Target, an HTH araC/xylS-type domain-containing protein from an unclassified Mesorhizobium: MSAIIVSRLLALTPRSVLRRRVERARILLRQGDLNTSEVAELTGFAHQSHLAHWMRREIGQTPRDLRRAQPPK

Starting design, an 85-residue minibinder: NLDNLSDEEEQDEIDRLASKAYDIKDAIQDNFDIENAPEDILEAFASTTYIIDKSAKTVSKKKFIKILEEKIEDFQEIYEELKAL

Structure prediction before any mutation:
Amino acid sequence: MSAIIVSRLLALTPRSVLRRRVERARILLRQGDLNTSEVAELTGFAHQSHLAHWMRREIGQTPRDLRRAQPPK
Amino acid sequence: NLDNLSDEEEQDEIDRLASKAYDIKDAIQDNFDIENAPEDILEAFASTTYIIDKSAKTVSKKKFIKILEEKIEDFQEIYEELKAL
Repeated sequence: MSAIIVSRLLALTPRSVLRRRVERARILLRQGDLNTSEVAELTGFAHQSHLAHWMRREIGQTPRDLRRAQPPK
Repeated sequence: NLDNLSDEEEQDEIDRLASKAYDIKDAIQDNFDIENAPEDILEAFASTTYIIDKSAKTVSKKKFIKILEEKIEDFQEIYEELKAL
């Protein structure tokens, strides 16, 4: 699949899918075992800034906010 | 104490710029039928998105900041081209 076709698929991800990915990411970040980049990869975001953008928009919190609310293990 | 940006501060700036880029991308998708746009505009939109999505893992944070600044301008140009149609 060409890079342009891959980018078109990423650009068109439905909001309902993104919302579910954010919820999964929130759960993983609260557990505290994975860094933000690892969570983004596991939940289908392109990178941690992409995840941070969608988390801020969907739940009003960034991964940094969630990590501050949970003490490091 | 008044030193240059730390790695954490660079990541915060990246998050801010990436969010701005994605906000403009979302506005393009919300205000235009991008799937049916002229092929050259659709390819520019897809390429701009791809570069943002892939550059974070391949370049330094300082370089990614510059890329994000450039791609924000690219998305604004795409918006203006779609508006002019």

The site centred on a polar, largely helical stretch of the target from A46 to R64. On binder helix 1, E8 and D12 formed salt bridges with target R64, and D23 and D26 with target R57. Binder Q11 and D15 hydrogen-bonded to target S49, while Y22 lay against target H47, H50 and H53. Helix 2 touched target A46 and H47.

All structures and binding effects here are a model's presumably reasonable guesses, and none was measured.

## Trial 1

The predicted verdict on L42→F + F45→Y + Y50→F + A56→V was essentially unchanged binding. Three helix 2 positions that had lacked steady contacts now reached the target: F42 met its R8, Y45 its A11 and F50 its L10. V56 rested on target H47, as alanine had. The added contact brought no evident benefit, and the starting sequence remained the working design.

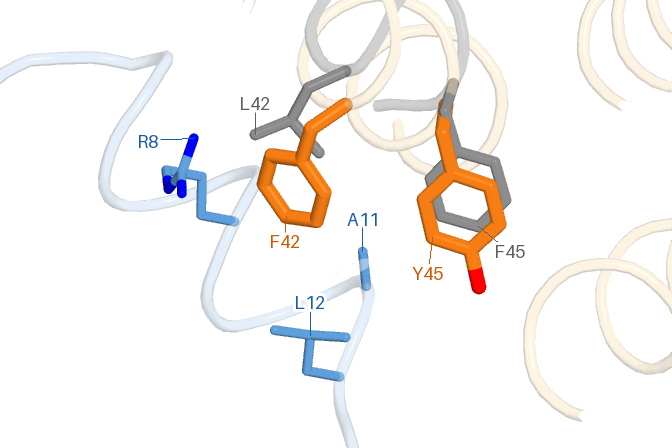
L42→F and F45→Y near target R8, A11 and L12, with old side chains gray, new ones orange and target residues blue. Each close-up shows one of several predicted models, with close polar atoms joined by dashes; the text goes by what most predictions agree on, which may be fewer bonds.

## Trial 2

S19→D was predicted to strengthen binding to the target. On helix 1, serine had touched and hydrogen-bonded to target H53. Aspartate kept the hydrogen bond and added packing and a salt bridge with target R56. The new charge pair probably explained the gain, even though salt bridges from E8 to target R64 and from D23 to target R57 were lost. The replacement entered the working design.

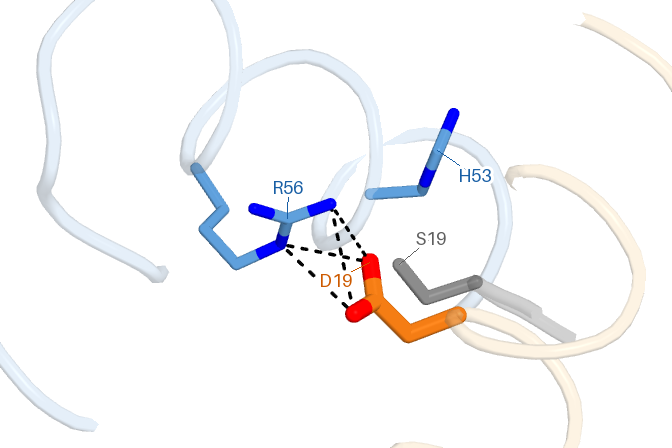
S19→D beside target H53 and R56.

## Trial 3

Judged against the working design, D12→E + D26→E conferred greatly diminished binding in the model. D12 had paired with target R64, and D26 with target R57 while hydrogen-bonding to its H53. Both replacements preserved charge and added one methylene, yet the binder could no longer be placed reliably. This trial could not apportion the loss, and the pair was dropped.

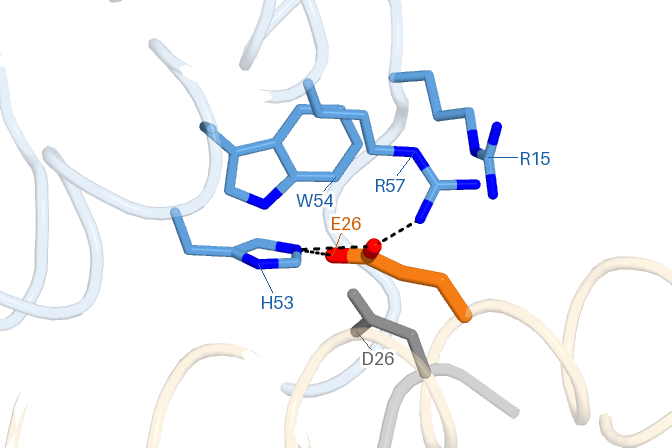
D26→E with target R15, H53, W54 and R57.

## Trial 4

Modeling suggested that, upon D26→E alone, the binder lost affinity for the target. Glutamate retained aspartate's contacts with target H53 and R57, added a hydrogen bond to target W54, and lay against both rings. These richer contacts did not explain the loss. The working design kept D26.

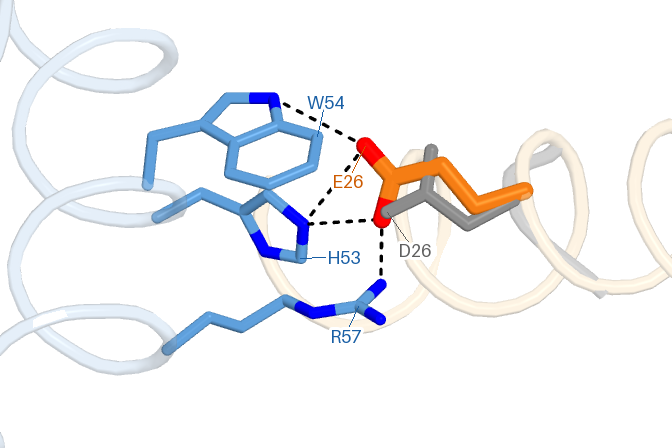
D26→E among target H53, W54 and R57.

## Trial 5

The computed verdict on Q29→S was reduced binding. This helix 1 glutamine had only grazed target L10 and L12, and the shorter serine made no lasting contact. Losing so light a touch offered only a tentative explanation, and the replacement was not carried forward.

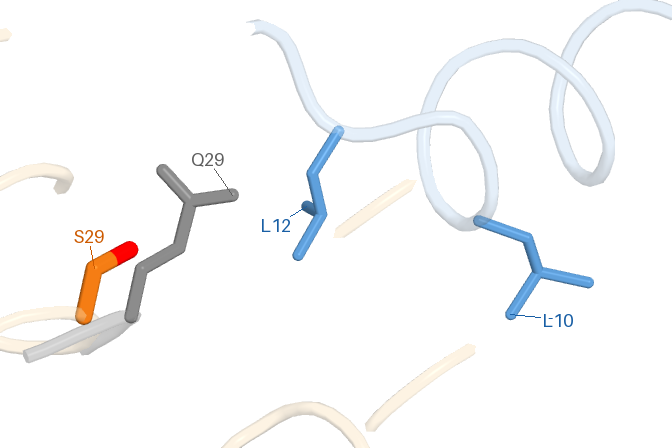
Q29→S near target L10 and L12.

## Trial 6

I34→M + F45→A strengthened predicted binding. Loop residue I34 had made no steady contact, whereas methionine settled against target L10. On helix 2, F45 had rested on that same leucine, which alanine scarcely reached. Binder K25 also gained packing and a hydrogen bond to the backbone of target L10, and E35 formed a backbone-to-backbone hydrogen bond with target M1.

Removing the ring may have let the flexible methionine and its neighbours fit around the leucine, but neither replacement was tested alone. Both joined the working design.

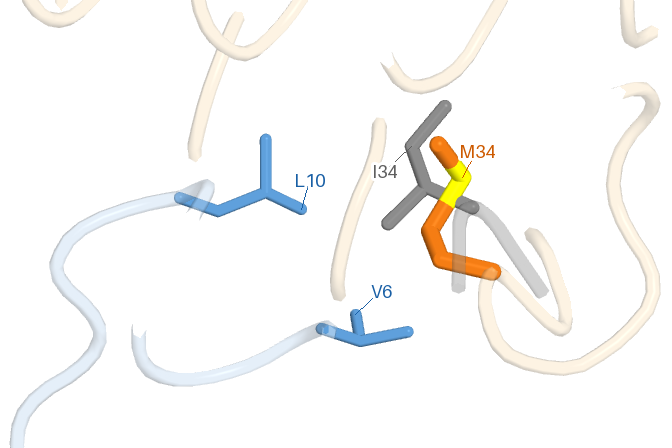
I34→M beside target V6 and L10.

## Trial 7

Relative to the working design, A18→G + D23→K gave much weaker predicted binding. A18 had brushed target S49, and D23 had by now paired with target R56. The variant had no dependable bound arrangement. Glycine could have loosened helix 1, and lysine could have been repelled by the target's arginines. Neither was kept.

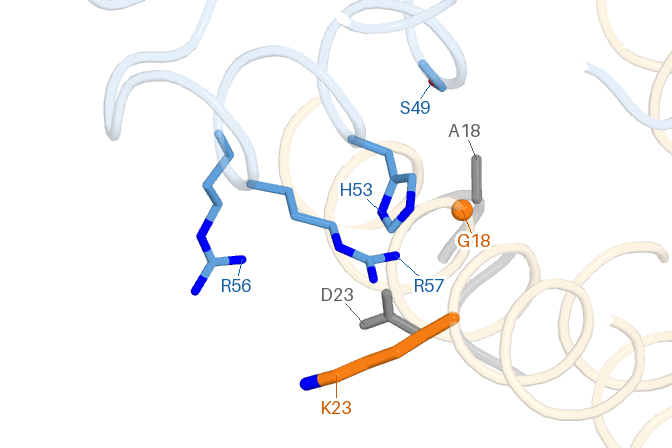
D23→K and A18→G with target S49, H53, R56 and R57.

## Trial 8

Modeling suggested that, upon I14→R + D53→V, the binder lost much of its affinity. I14 on helix 1 had lightly touched target S49, and D53 on helix 2 had leaned on target A46. The variant's placement was uncertain. Adding a positive charge and removing a negative one plausibly suited this arginine-rich target poorly, though the effects were not separated. Both were discarded.

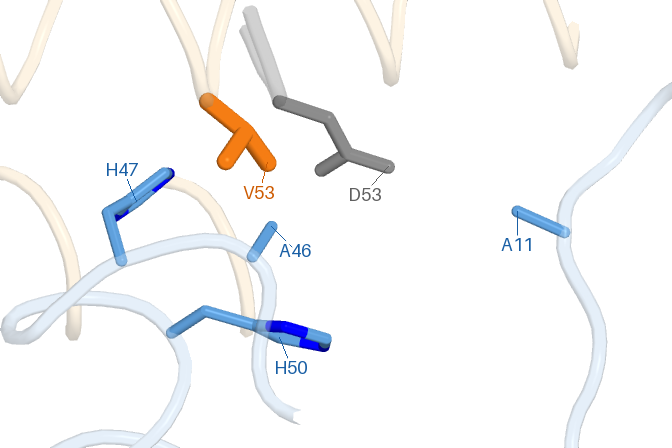
D53→V, overlaid on the earlier design's pose, near target A11, A46, H47 and H50.

## Trial 9

The predicted verdict on D19→A + E35→R was sharply reduced binding. D19 had engaged target H53 and R56, while loop residue E35 had met target M1 and A3. No trustworthy complex emerged. Alanine could supply neither aspartate's hydrogen bond nor its salt bridge, and the charge reversal at 35 may have added to the cost. The working design stayed as it was.

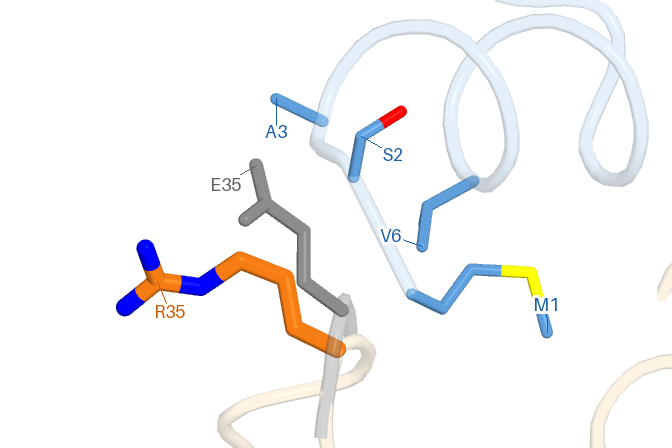
E35→R beside target M1, S2, A3 and V6.

## Trial 10

D12→E left predicted binding about the same. Glutamate lay against target R64 and formed a salt bridge with it, just as aspartate had, so this position apparently accepted either length of acid. D12 was retained.

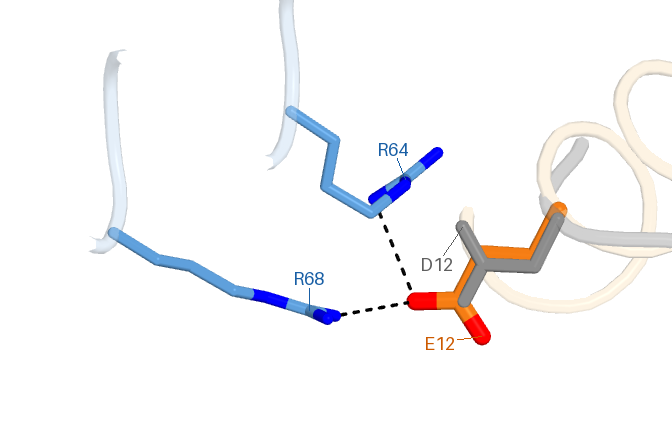
D12→E near target R64 and R68.

## Trial 11

Judged against the working design, Q29→D conferred far poorer computed binding. Q29 had by this stage rested on target L12; with aspartate, the model could not settle on a binding mode. A carboxylate beside a leucine may have paid for shedding water without gaining a partner. The replacement was rejected.

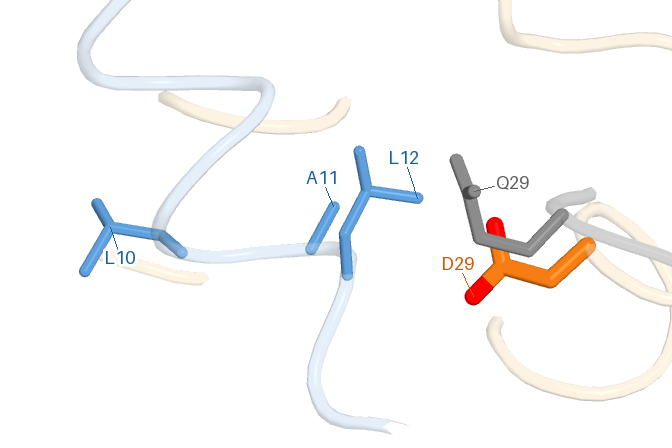
Q29→D with target L10, A11 and L12.

## Trial 12

Modeling suggested that, upon D26→E + Q29→S + Y50→K + D74→S, the binder gained a great deal of affinity. E26 kept the hydrogen bond to target H53 and the salt bridge with target R57, while its packing shifted from that arginine to target H53 and W54. S29 touched target L12, as glutamine had. Binder positions 50 (helix 2) and 74 (helix 3) had no steady contact before or after.

D26→E and Q29→S had each been unfavorable alone, before M34 and A45 arrived. Their value may have depended on that background, on each other or on the two accompanying replacements; the contacts did not resolve this. All four entered the working design.

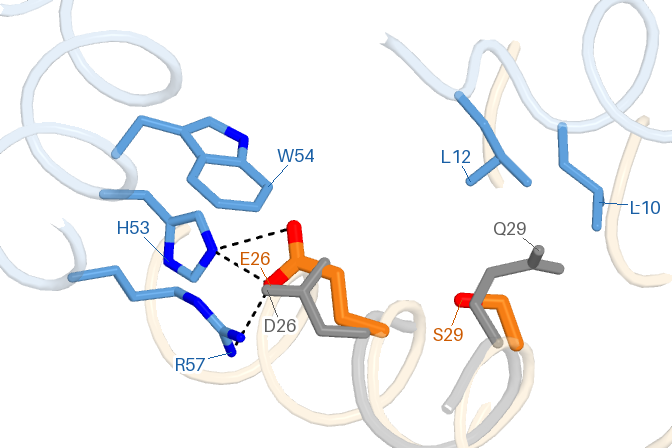
D26→E and Q29→S with target L10, L12, H53, W54 and R57.

## Trial 13

The computed verdict on D19→S + E26→D + S29→Q + M34→I was greatly reduced binding. S19 hydrogen-bonded to target H53 and R56 but lacked the salt bridge. D26 packed against target R57 instead of the two rings, Q29 still met target L12, and I34 touched target V6 in place of L10. Binder L42 also lost target V6 and L9, and new contacts with target M1 and H47 did not compensate.

The reversions were not kept. Since K50 and S74 were still present, those two seemed insufficient to sustain the preceding gain.

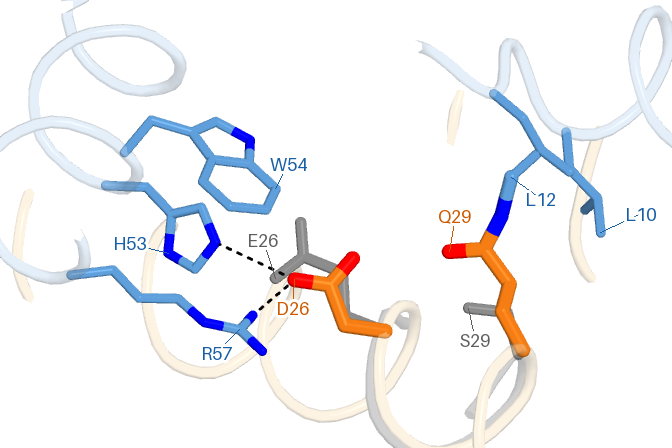
E26→D and S29→Q near target L10, L12, H53, W54 and R57.

## Trial 14

E8→D + L42→E + A46→D + F64→I was predicted to weaken binding severely. On helix 2, L42 had nestled among target M1, V6, L9 and L10, with binder A46 against target L9. E8 had only skimmed target R64, and F64 on helix 3 had no steady contact. The variant could not be positioned with confidence. Two acids facing a hydrophobic patch were a likely cause, though not an isolated one. All four were dropped.

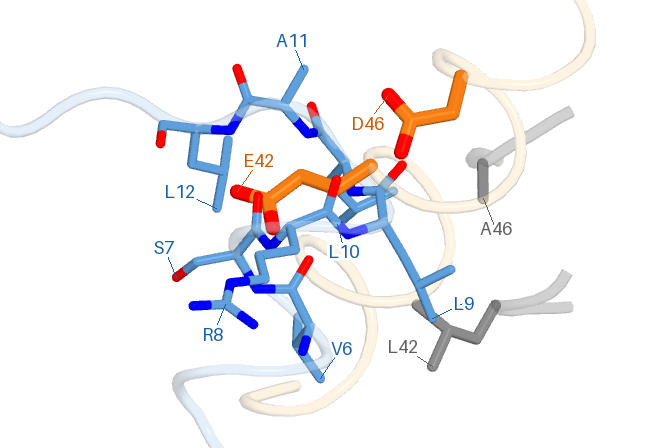
L42→E and A46→D, overlaid on the earlier design's pose, along target V6 through L12.

## Trial 15

Compared with the working design, Q11→R conferred greatly diminished predicted binding. This helix 1 glutamine had lain against target Q48 and hydrogen-bonded to target S49. Arginine yielded no reliable arrangement, perhaps because it was too long for that spot or brought positive charge near target R64. Q11 stayed.

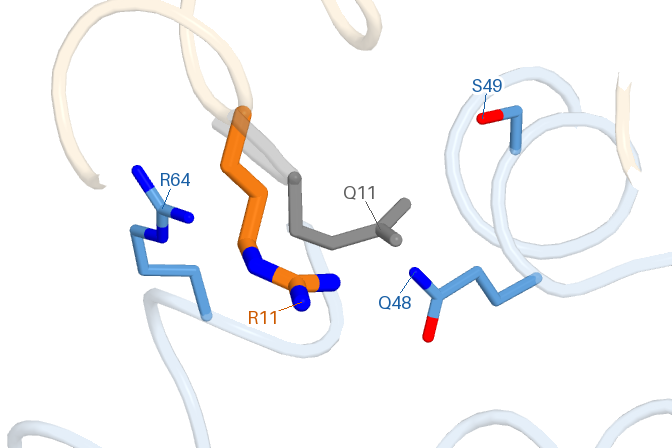
Q11→R beside target Q48, S49 and R64.

## Trial 16

Modeling suggested that, upon A18→R + Y22→L, the binder suffered a large loss of affinity. A18 had just reached target S49, while Y22 had contacted target H47, H50 and H53 and hydrogen-bonded to the first. The variant's contacts could not be established. Leucine lacked tyrosine's ring and hydroxyl, and arginine added bulk and positive charge; either could have been responsible. Neither was kept.

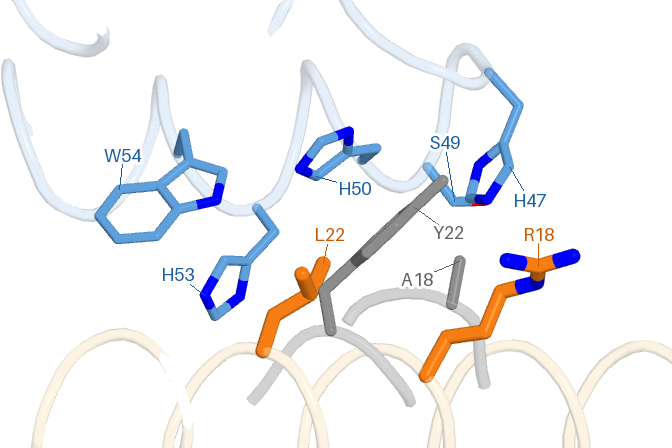
Y22→L and A18→R with target H47, S49, H50, H53 and W54.

## Final design

The best design came from trial 12 and was predicted to bind far better than the start, with a confidently modeled interface. It carried S19→D + D26→E + Q29→S + I34→M + F45→A + Y50→K + D74→S.

Final sequence: NLDNLSDEEEQDEIDRLADKAYDIKEAISDNFDMENAPEDILEAAASTTKIIDKSAKTVSKKKFIKILEEKIESFQEIYEELKAL

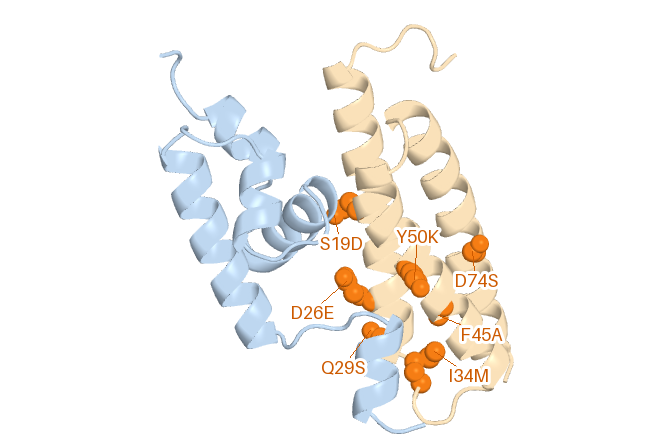
The final complex, with the target pale blue, the binder pale orange and side chains that differ from the start as orange spheres.

## What the predictions favored

The predictions favored an acidic face on binder helix 1: either acid at 12 for target R64, aspartate at 19 for target R56, and acids at 23 and 26 for target R56 and R57. D19 had the clearest individual support. Among these charges, Q11 and D15 supplied hydrogen bonds to target S49, and aromatic Y22 lay against the target's histidines.

The target's N-terminal patch appeared to prefer nonpolar partners, supplied by binder M34, L42 and A46, with K25 and E35 hydrogen-bonding to the target backbone. E26 and small, neutral S29 were favored only as part of a combination.

The predictions argued against arginine at 11 and aspartate at 29. On the less direct evidence of combined replacements, they also disfavored positive charge at 14, 18, 23 or 35, acids at 42 and 46, and loss of the ring at 22.